# Side-chain replacements in a minibinder for a DUF1491 protein

A tryptophan sits in a helix near the N terminus of the target, a DUF1491 domain-containing protein from Alphaproteobacteria, with leucines and charged residues as neighbours. Here we follow mutants of a 79-residue minibinder against this site. All structures and binding effects are computed, and only experiments could confirm them.

Target sequence: MTEERLPTHLWVGAKIRYCDQQAISAMVRHKGERQSGAVILKLDLLDGRCKVLTQARDLDGNLGWMAAFRDGIVSNAEGEEYLARSIKRDPDVWIVEIEHRDGWHPFEGKEI

Starting binder: SLEVFGKGAPEVEDTTSELLFGPDLSKFEEFYRLLEALAIGGDAKKEPLKNFLMQFYSEENADEIVEIFKRIIKRIKAQ

Backbone model:
Amino acid sequence: MTEERLPTHLWVGAKIRYCDQQAISAMVRHKGERQSGAVILKLDLLDGRCKVLTQARDLDGNLGWMAAFRDGIVSNAEGEEYLARSIKRDPDVWIVEIEHRDGWHPFEGKEI
Amino acid sequence: SLEVFGKGAPEVEDTTSELLFGPDLSKFEEFYRLLEALAIGGDAKKEPLKNFLMQFYSEENADEIVEIFKRIIKRIKAQ
Repeated sequence: MTEERLPTHLWVGAKIRYCDQQAISAMVRHKGERQSGAVILKLDLLDGRCKVLTQARDLDGNLGWMAAFRDGIVSNAEGEEYLARSIKRDPDVWIVEIEHRDGWHPFEGKEI
Repeated sequence: SLEVFGKGAPEVEDTTSELLFGPDLSKFEEFYRLLEALAIGGDAKKEPLKNFLMQFYSEENADEIVEIFKRIIKRIKAQ
């Protein structure tokens, strides 16, 4: 077993590239710490609503995602307000936005 | 909402080929052949791997990926 993790910027870059290959809009809204910054996903549902996922790991260390809002889906205004607060609290986080009407995203890990 | 645990990307060993190249399996064989060459031949073999990676990455990112794998190989050999 290796303890080497892929630097966050390479992980995010690969996922943006994958989305581009699939003709799915994806972008970095905020660049965080290059090597190990955590990722927050904004999943724009293309109808004025979004889902916001924060990076989490289970007790075994497996990558997972936690919805930032209890009901999962909120207005874009609520989502953007949360993202602004998150950046203020921890500027090392990455904000990645993906636009897909089904809330799809390319990142590994189950939603917890 | 919880933003506490889970910093950073996945471990390289677990999903490396898919992370770097996506689900296109045709790239996996050449990548792994070049990694094996690097593991056996050391720094003398880093340029072929870098040149392969530059099909997909900038020179700077390809250099970074090569260094990541050199560290992984060193750790494996030390075990």

Each mutant is built from and compared with the working design, the best so far. At first that is the starting binder, which has no reliably predicted position on the target.

Mutant 1. E18L, in the binder's first helix, leaves the modelled interaction about the same. Trading a carboxylate for a hydrophobic side chain does not settle the binder's position, so the working design stays as it is.

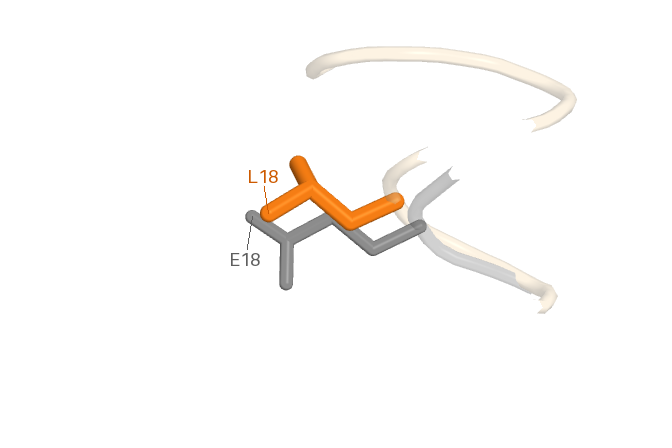
E18L, with the old side chain gray and the new one orange; target residues, blue in close-ups, are too distant to appear here. Here and below, any dashes link polar atoms that lie close in one sampled model; the description keeps to bonds found in a majority of the models.

Mutant 2. With I68N, in the fourth helix, the modelled interaction gets weaker. Asparagine is more polar than isoleucine and less suited to a helix, which may matter, but neither version offers dependable contacts to compare.

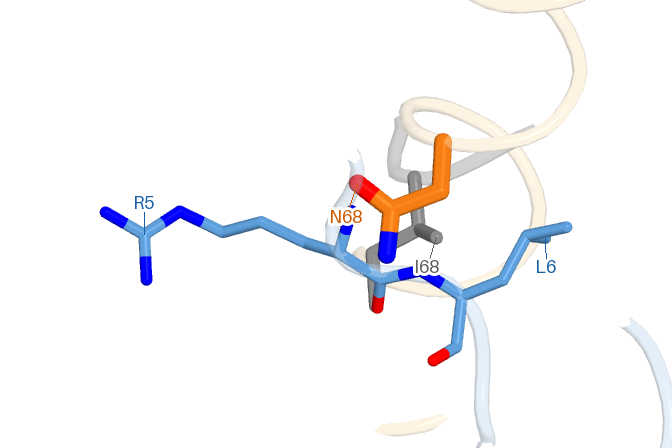
I68N near target Arg5 and Leu6, with the old binder overlaid on the new pose.

Mutant 3. V12L is computed to be roughly neutral and is not kept. This first-helix side chain grows by a carbon and stays hydrophobic, while the binder's placement remains uncertain.

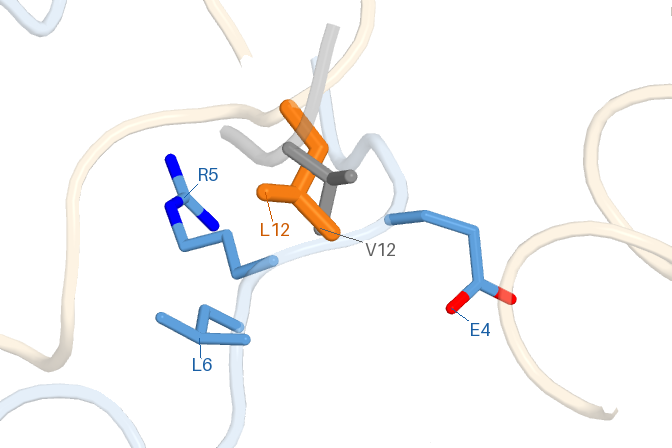
V12L beside target Glu4, Arg5 and Leu6.

Mutant 4. The combination of A9E in the first helix with E64H and I72L in the fourth is computed to be unfavorable. With no trustworthy pose before or after, the loss cannot be traced to a contact or to any one replacement.

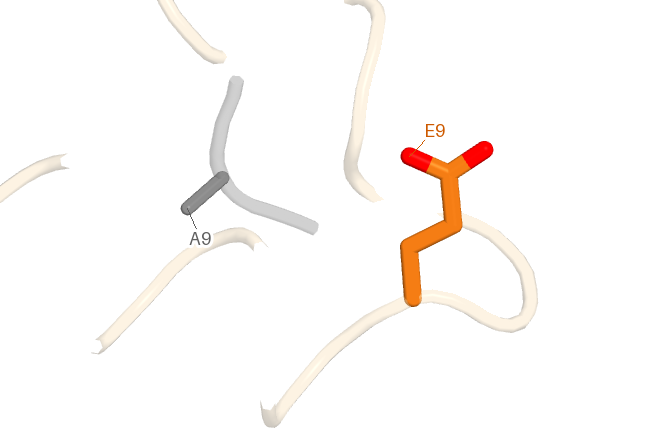
A9E, with the old binder overlaid on the new pose and no target residue in range.

Mutant 5. S1L, F5Q and V12Y together make the modelled interaction weaker. The first two alter the polarity of the binder's opening loop, and the third puts a bulky ring on its first helix. The pose is still unresolved, so the cause is unclear.

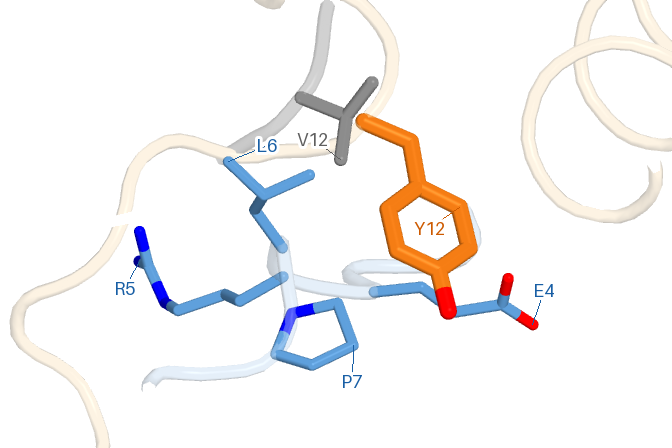
V12Y with target Glu4, Arg5, Leu6 and Pro7.

Mutant 6. With T15I, the modelled interaction gets much stronger. The binder now takes a well-defined position, with Ile15 on its first helix resting against target Leu6. Isoleucine keeps threonine's branched shape but has an ethyl group in place of the hydroxyl, which probably makes it a better partner for a nonpolar leucine. This mutant becomes the working design.

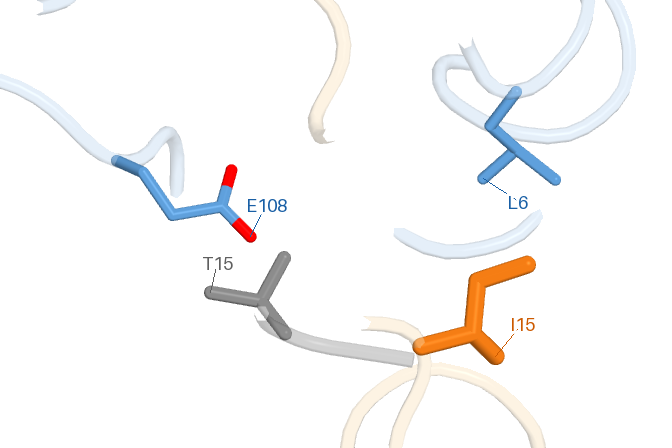
T15I with target Leu6 and Glu108.

Mutant 7. E18L, now made alongside Ile15, is computed to be strongly unfavorable. Binder Glu18 has no consistent partner on the target, yet with leucine there the pose becomes uncertain. The contacts do not explain this loss.

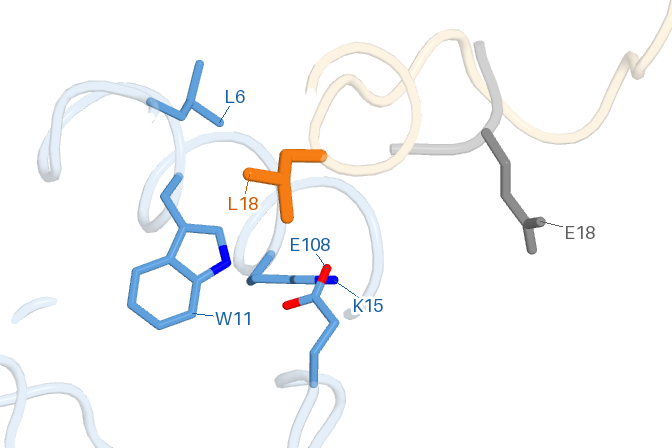
E18L overlaid on the earlier pose, near target Leu6, Trp11, Lys15 and Glu108.

Mutant 8. E64L makes the modelled interaction much weaker. Glu64, on the binder's fourth helix, hydrogen-bonds to target His9 and Gln35, forms a salt bridge with target Arg34 and lies against target Leu10. Leucine can supply none of the polar interactions, a likely reason the binder loses its defined position.

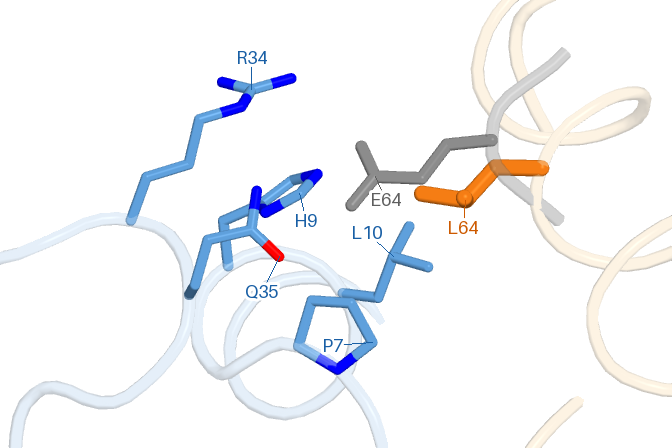
E64L among target Pro7, His9, Leu10, Arg34 and Gln35.

Mutant 9. The first-helix replacement E13M is computed to be highly unfavorable. Binder Glu13 only grazes target Thr2 and Glu4, and methionine finds no lasting partner. The binder shifts: its Ile15 and Leu19 gain packing on target Glu4 and Leu6 respectively, while its Lys7 leaves target Ser36 and its Ala9 leaves target Arg5 and Leu6. Binder Glu18 also approaches target Glu108, so repulsion between the acids may contribute.

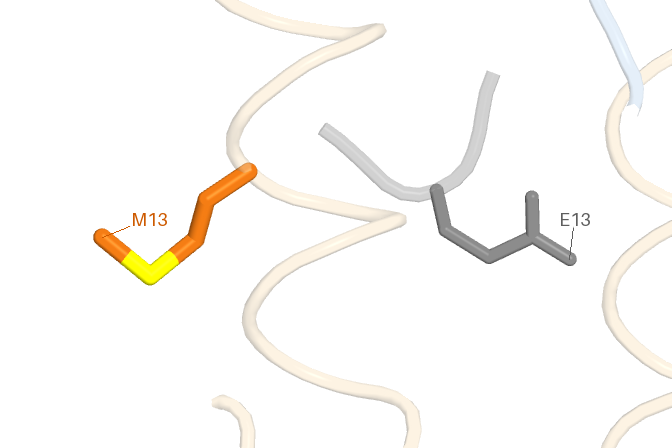
E13M, with the old binder overlaid on the new pose and no target residue near enough to draw.

Mutant 10. After R71P, the modelled interaction is far weaker. Binder Arg71 forms a salt bridge with target Glu4, whereas the proline version has no reliable placement. Proline removes the charge and probably also distorts the fourth helix, since it cannot donate a backbone hydrogen bond.

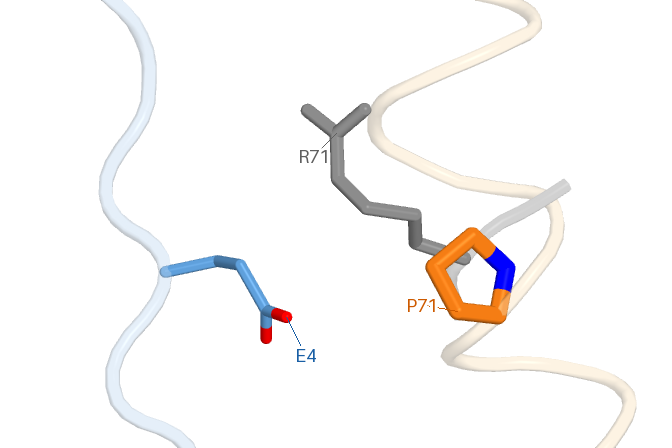
R71P beside target Glu4.

Mutant 11. E64F is computed to be very unfavorable. A phenyl ring cannot reproduce the glutamate's bonds to target His9, Arg34 and Gln35, and the pose becomes unreliable. As with leucine, hydrophobic bulk seems a poor substitute in this polar spot.

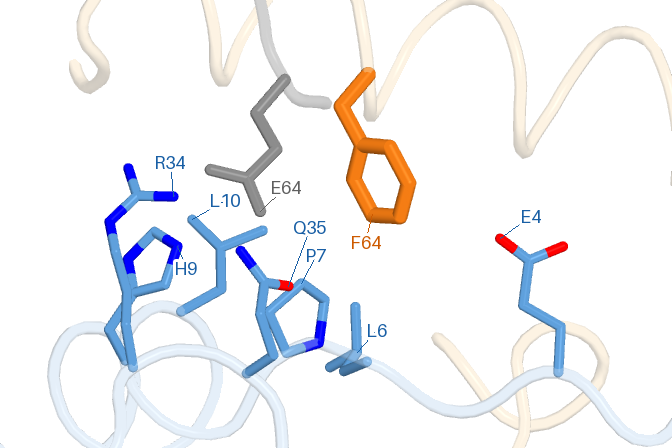
E64F with nearby target residues, including His9, Leu10, Arg34 and Gln35.

Mutant 12. L20M, at the end of the first helix, leaves the modelled interaction much weaker. Methionine keeps leucine's backbone hydrogen bond to target Arg17 and adds packing against target Ala14, Lys15 and Tyr18, so the local contacts do not explain the result. The binder does shift as in mutant 9, again bringing its Glu18 near target Glu108, which may offset the extra packing.

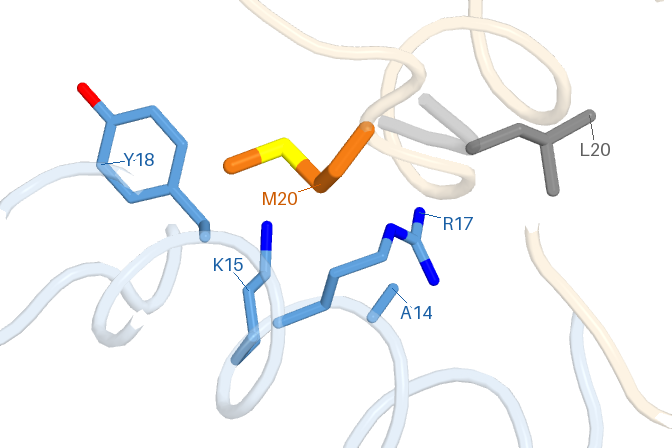
L20M with target Ala14, Lys15, Arg17 and Tyr18.

Mutant 13. Together, A9V, V12N and E13S in the first helix are computed to be strongly unfavorable. Beforehand, binder Ala9 nestles against target Leu6 and Trp11, with a backbone hydrogen bond to target Arg5. Binder Val12 lies along target Glu4 and Arg5, bonding backbone to backbone with the former, while binder Glu13 is peripheral. The mutant has no settled pose, perhaps through crowding or lost hydrophobic contact, though no single replacement can be blamed.

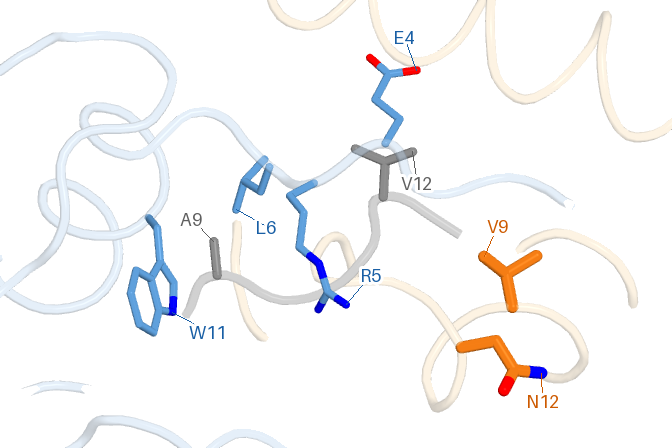
A9V and V12N overlaid on the earlier pose, with target Glu4, Arg5, Leu6 and Trp11.

Mutant 14. With G8H, the modelled interaction gets far weaker. Gly8, in the binder's first helix, skims target Trp11, Gln55, Arg57 and Leu63, but histidine holds no stable contact and may simply not fit. In the shifted pose, binder Leu19 gains contact with target Leu6 and Arg17, binder Lys7 and Ala9 lose contacts, and binder Glu18 again nears target Glu108.

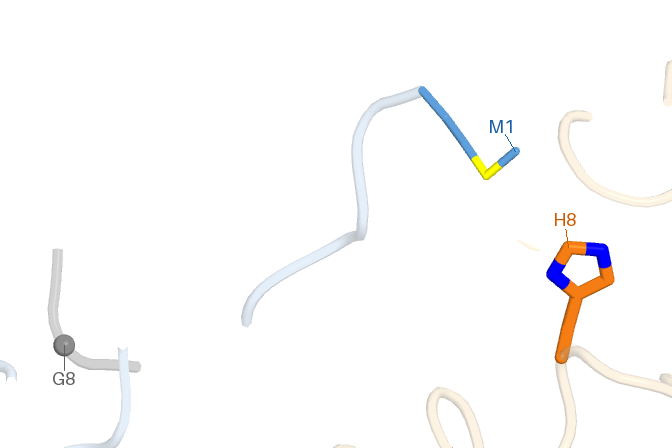
G8H near target Met1, with the old binder overlaid on the new pose.

Mutant 15. G22E is computed to be highly unfavorable. Gly22, in the loop after the binder's first helix, only brushes target Gln21, which hardly explains why the mutant lacks a clear pose. The loop may need glycine's backbone freedom, or may tolerate an added charge poorly.

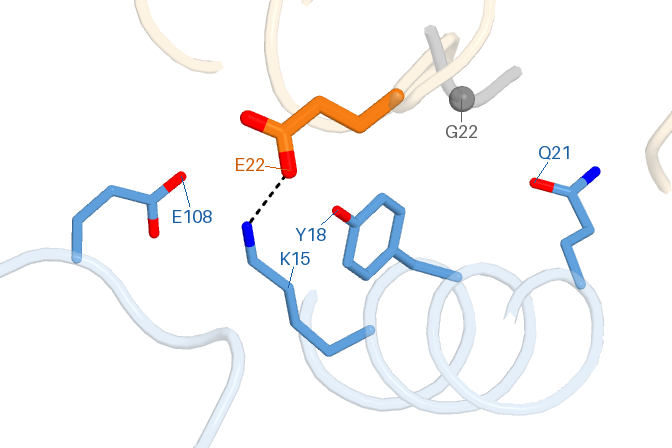
G22E with target Lys15, Tyr18, Gln21 and Glu108.

Mutant 16. Reversing a charge with E64R makes the modelled interaction much weaker. A positive side chain replaces the partner of target Arg34, and the binder can no longer be placed with confidence. Repulsion is plausible, but uncharged replacements also fare badly here, so the missing carboxylate is the likelier common cause.

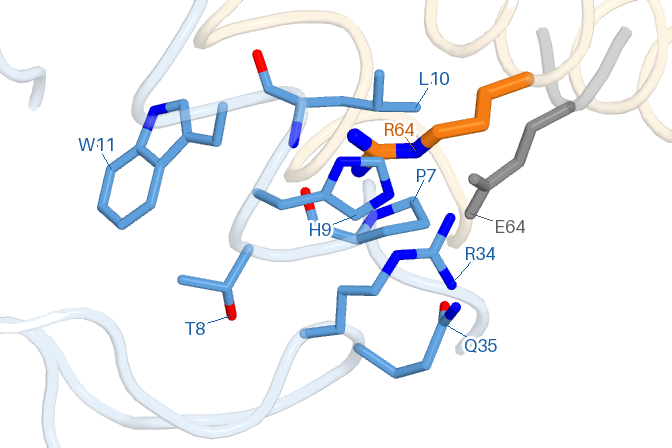
E64R overlaid on the earlier pose, with target residues including His9, Leu10, Arg34 and Gln35.

Mutant 17. The set F5Y, V12M and E64P is computed to be very unfavorable. It alters binder Phe5, a loop residue resting on target Gln55 and Ala56, and binder Val12, which lies against target Glu4 and Arg5. It also trades the polar bonds of binder Glu64 for a proline within a helix. No dependable pose remains. Losing that glutamate could be enough, but the effects are not separated here.

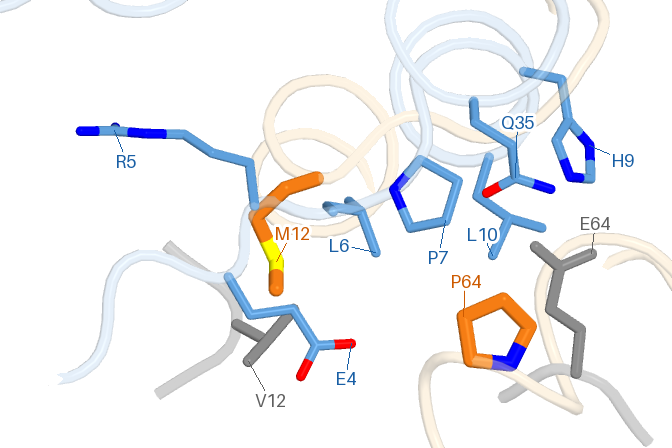
E64P and V12M overlaid on the earlier pose, with target residues including Glu4, Arg5, His9 and Gln35.

Mutant 18. Reversing a charge with D14R makes the modelled interaction stronger. Asp14, on the binder's first helix, has no regular partner, whereas arginine forms a salt bridge with target Glu3 and a hydrogen bond to the backbone of target Glu4. Its reach and positive charge appear to suit this acidic stretch. As the pose shifts, binder Glu11 also bonds to that backbone, and binder Glu18 meets target Trp11 and Lys15. Binder Lys7 and Ala9 lose the same contacts as in mutants 9, 12 and 14, suggesting those are dispensable. D14R joins T15I in the working design.

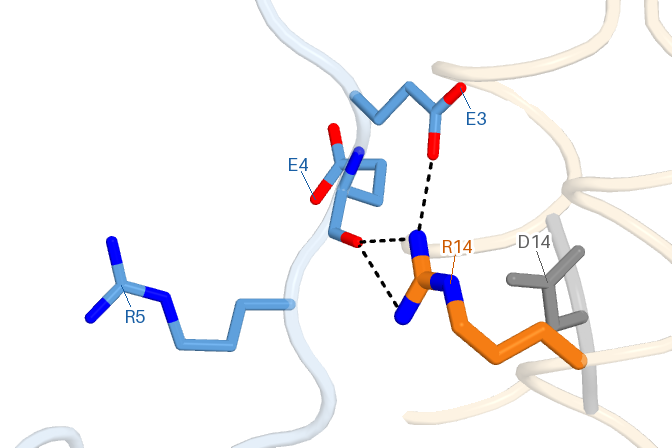
D14R with target Glu3, Glu4 and Arg5.

Mutant 19. With E18L, P23V and L38F together, the modelled interaction gets stronger. Binder position 18 gives up target Trp11 and a backbone hydrogen bond to target Lys15, and as leucine sits against target Leu6 and Glu108. Binder loop position 23 swaps faint contact with target Gln21 and Gln22 for faint contact with target Arg17, while position 38, in the binder's second helix, stays off the interface. Elsewhere, binder Leu19 gains packing on target Leu10 and binder Phe21 on target Lys15, though binder Tyr57 loses its hydrogen bond to target Arg17. E18L alone is neutral or strongly unfavorable in earlier predictions, so the credit belongs to the combination in this background. All three replacements are kept.

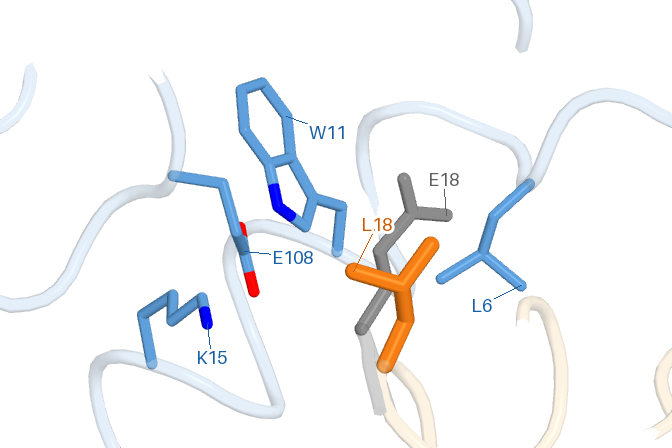
E18L with target Leu6, Trp11, Lys15 and Glu108.

The best design overall is mutant 19, carrying D14R, T15I, E18L, P23V and L38F. Its interface is confidently predicted, and its modelled interaction is much stronger than the starting binder's.

Final binder: SLEVFGKGAPEVERITSLLLFGVDLSKFEEFYRLLEAFAIGGDAKKEPLKNFLMQFYSEENADEIVEIFKRIIKRIKAQ

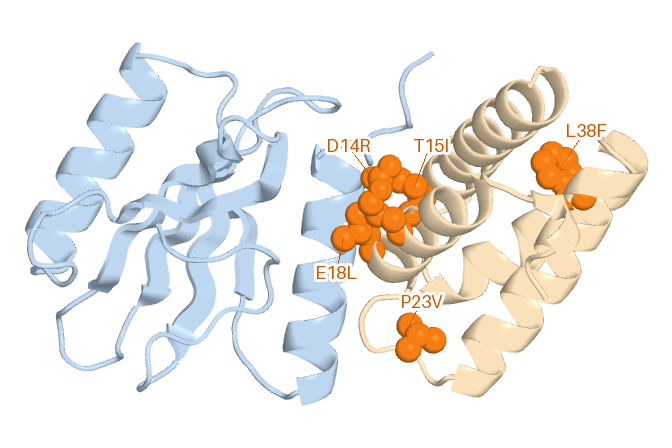
The final complex, with the target pale blue, the binder pale orange and side chains that differ from the start as orange spheres.

For this target, the predictions favor a hydrophobic centre bordered by matching charges. Target Leu6 is covered by binder Ile15, the clearest single gain, together with binder Leu18 and Leu19. Target Leu10 takes nonpolar packing from binder Leu19, Tyr57 and Ile65. Aromatic rings extend the surface, with binder Phe21 against target Lys15, Tyr18 and Pro106, and binder Phe56 against target Arg17.

Around that centre, the predictions favor arginines at binder positions 14 and 71, facing target Glu3 and Glu4, with binder Ile68 and Ile72 packed along the latter. They also favor glutamate at binder position 64, where it meets target His9, Arg34 and Gln35.

The computed results argue against replacing that glutamate, putting proline in the fourth helix, or swapping binder Gly8 and Gly22 for larger residues. Methionine at binder positions 13 and 20 also fares poorly, in poses that bring binder Glu18 close to target Glu108. Leucine at binder position 18 is favored only in combination, so it needs judging afresh whenever the rest of the binder changes.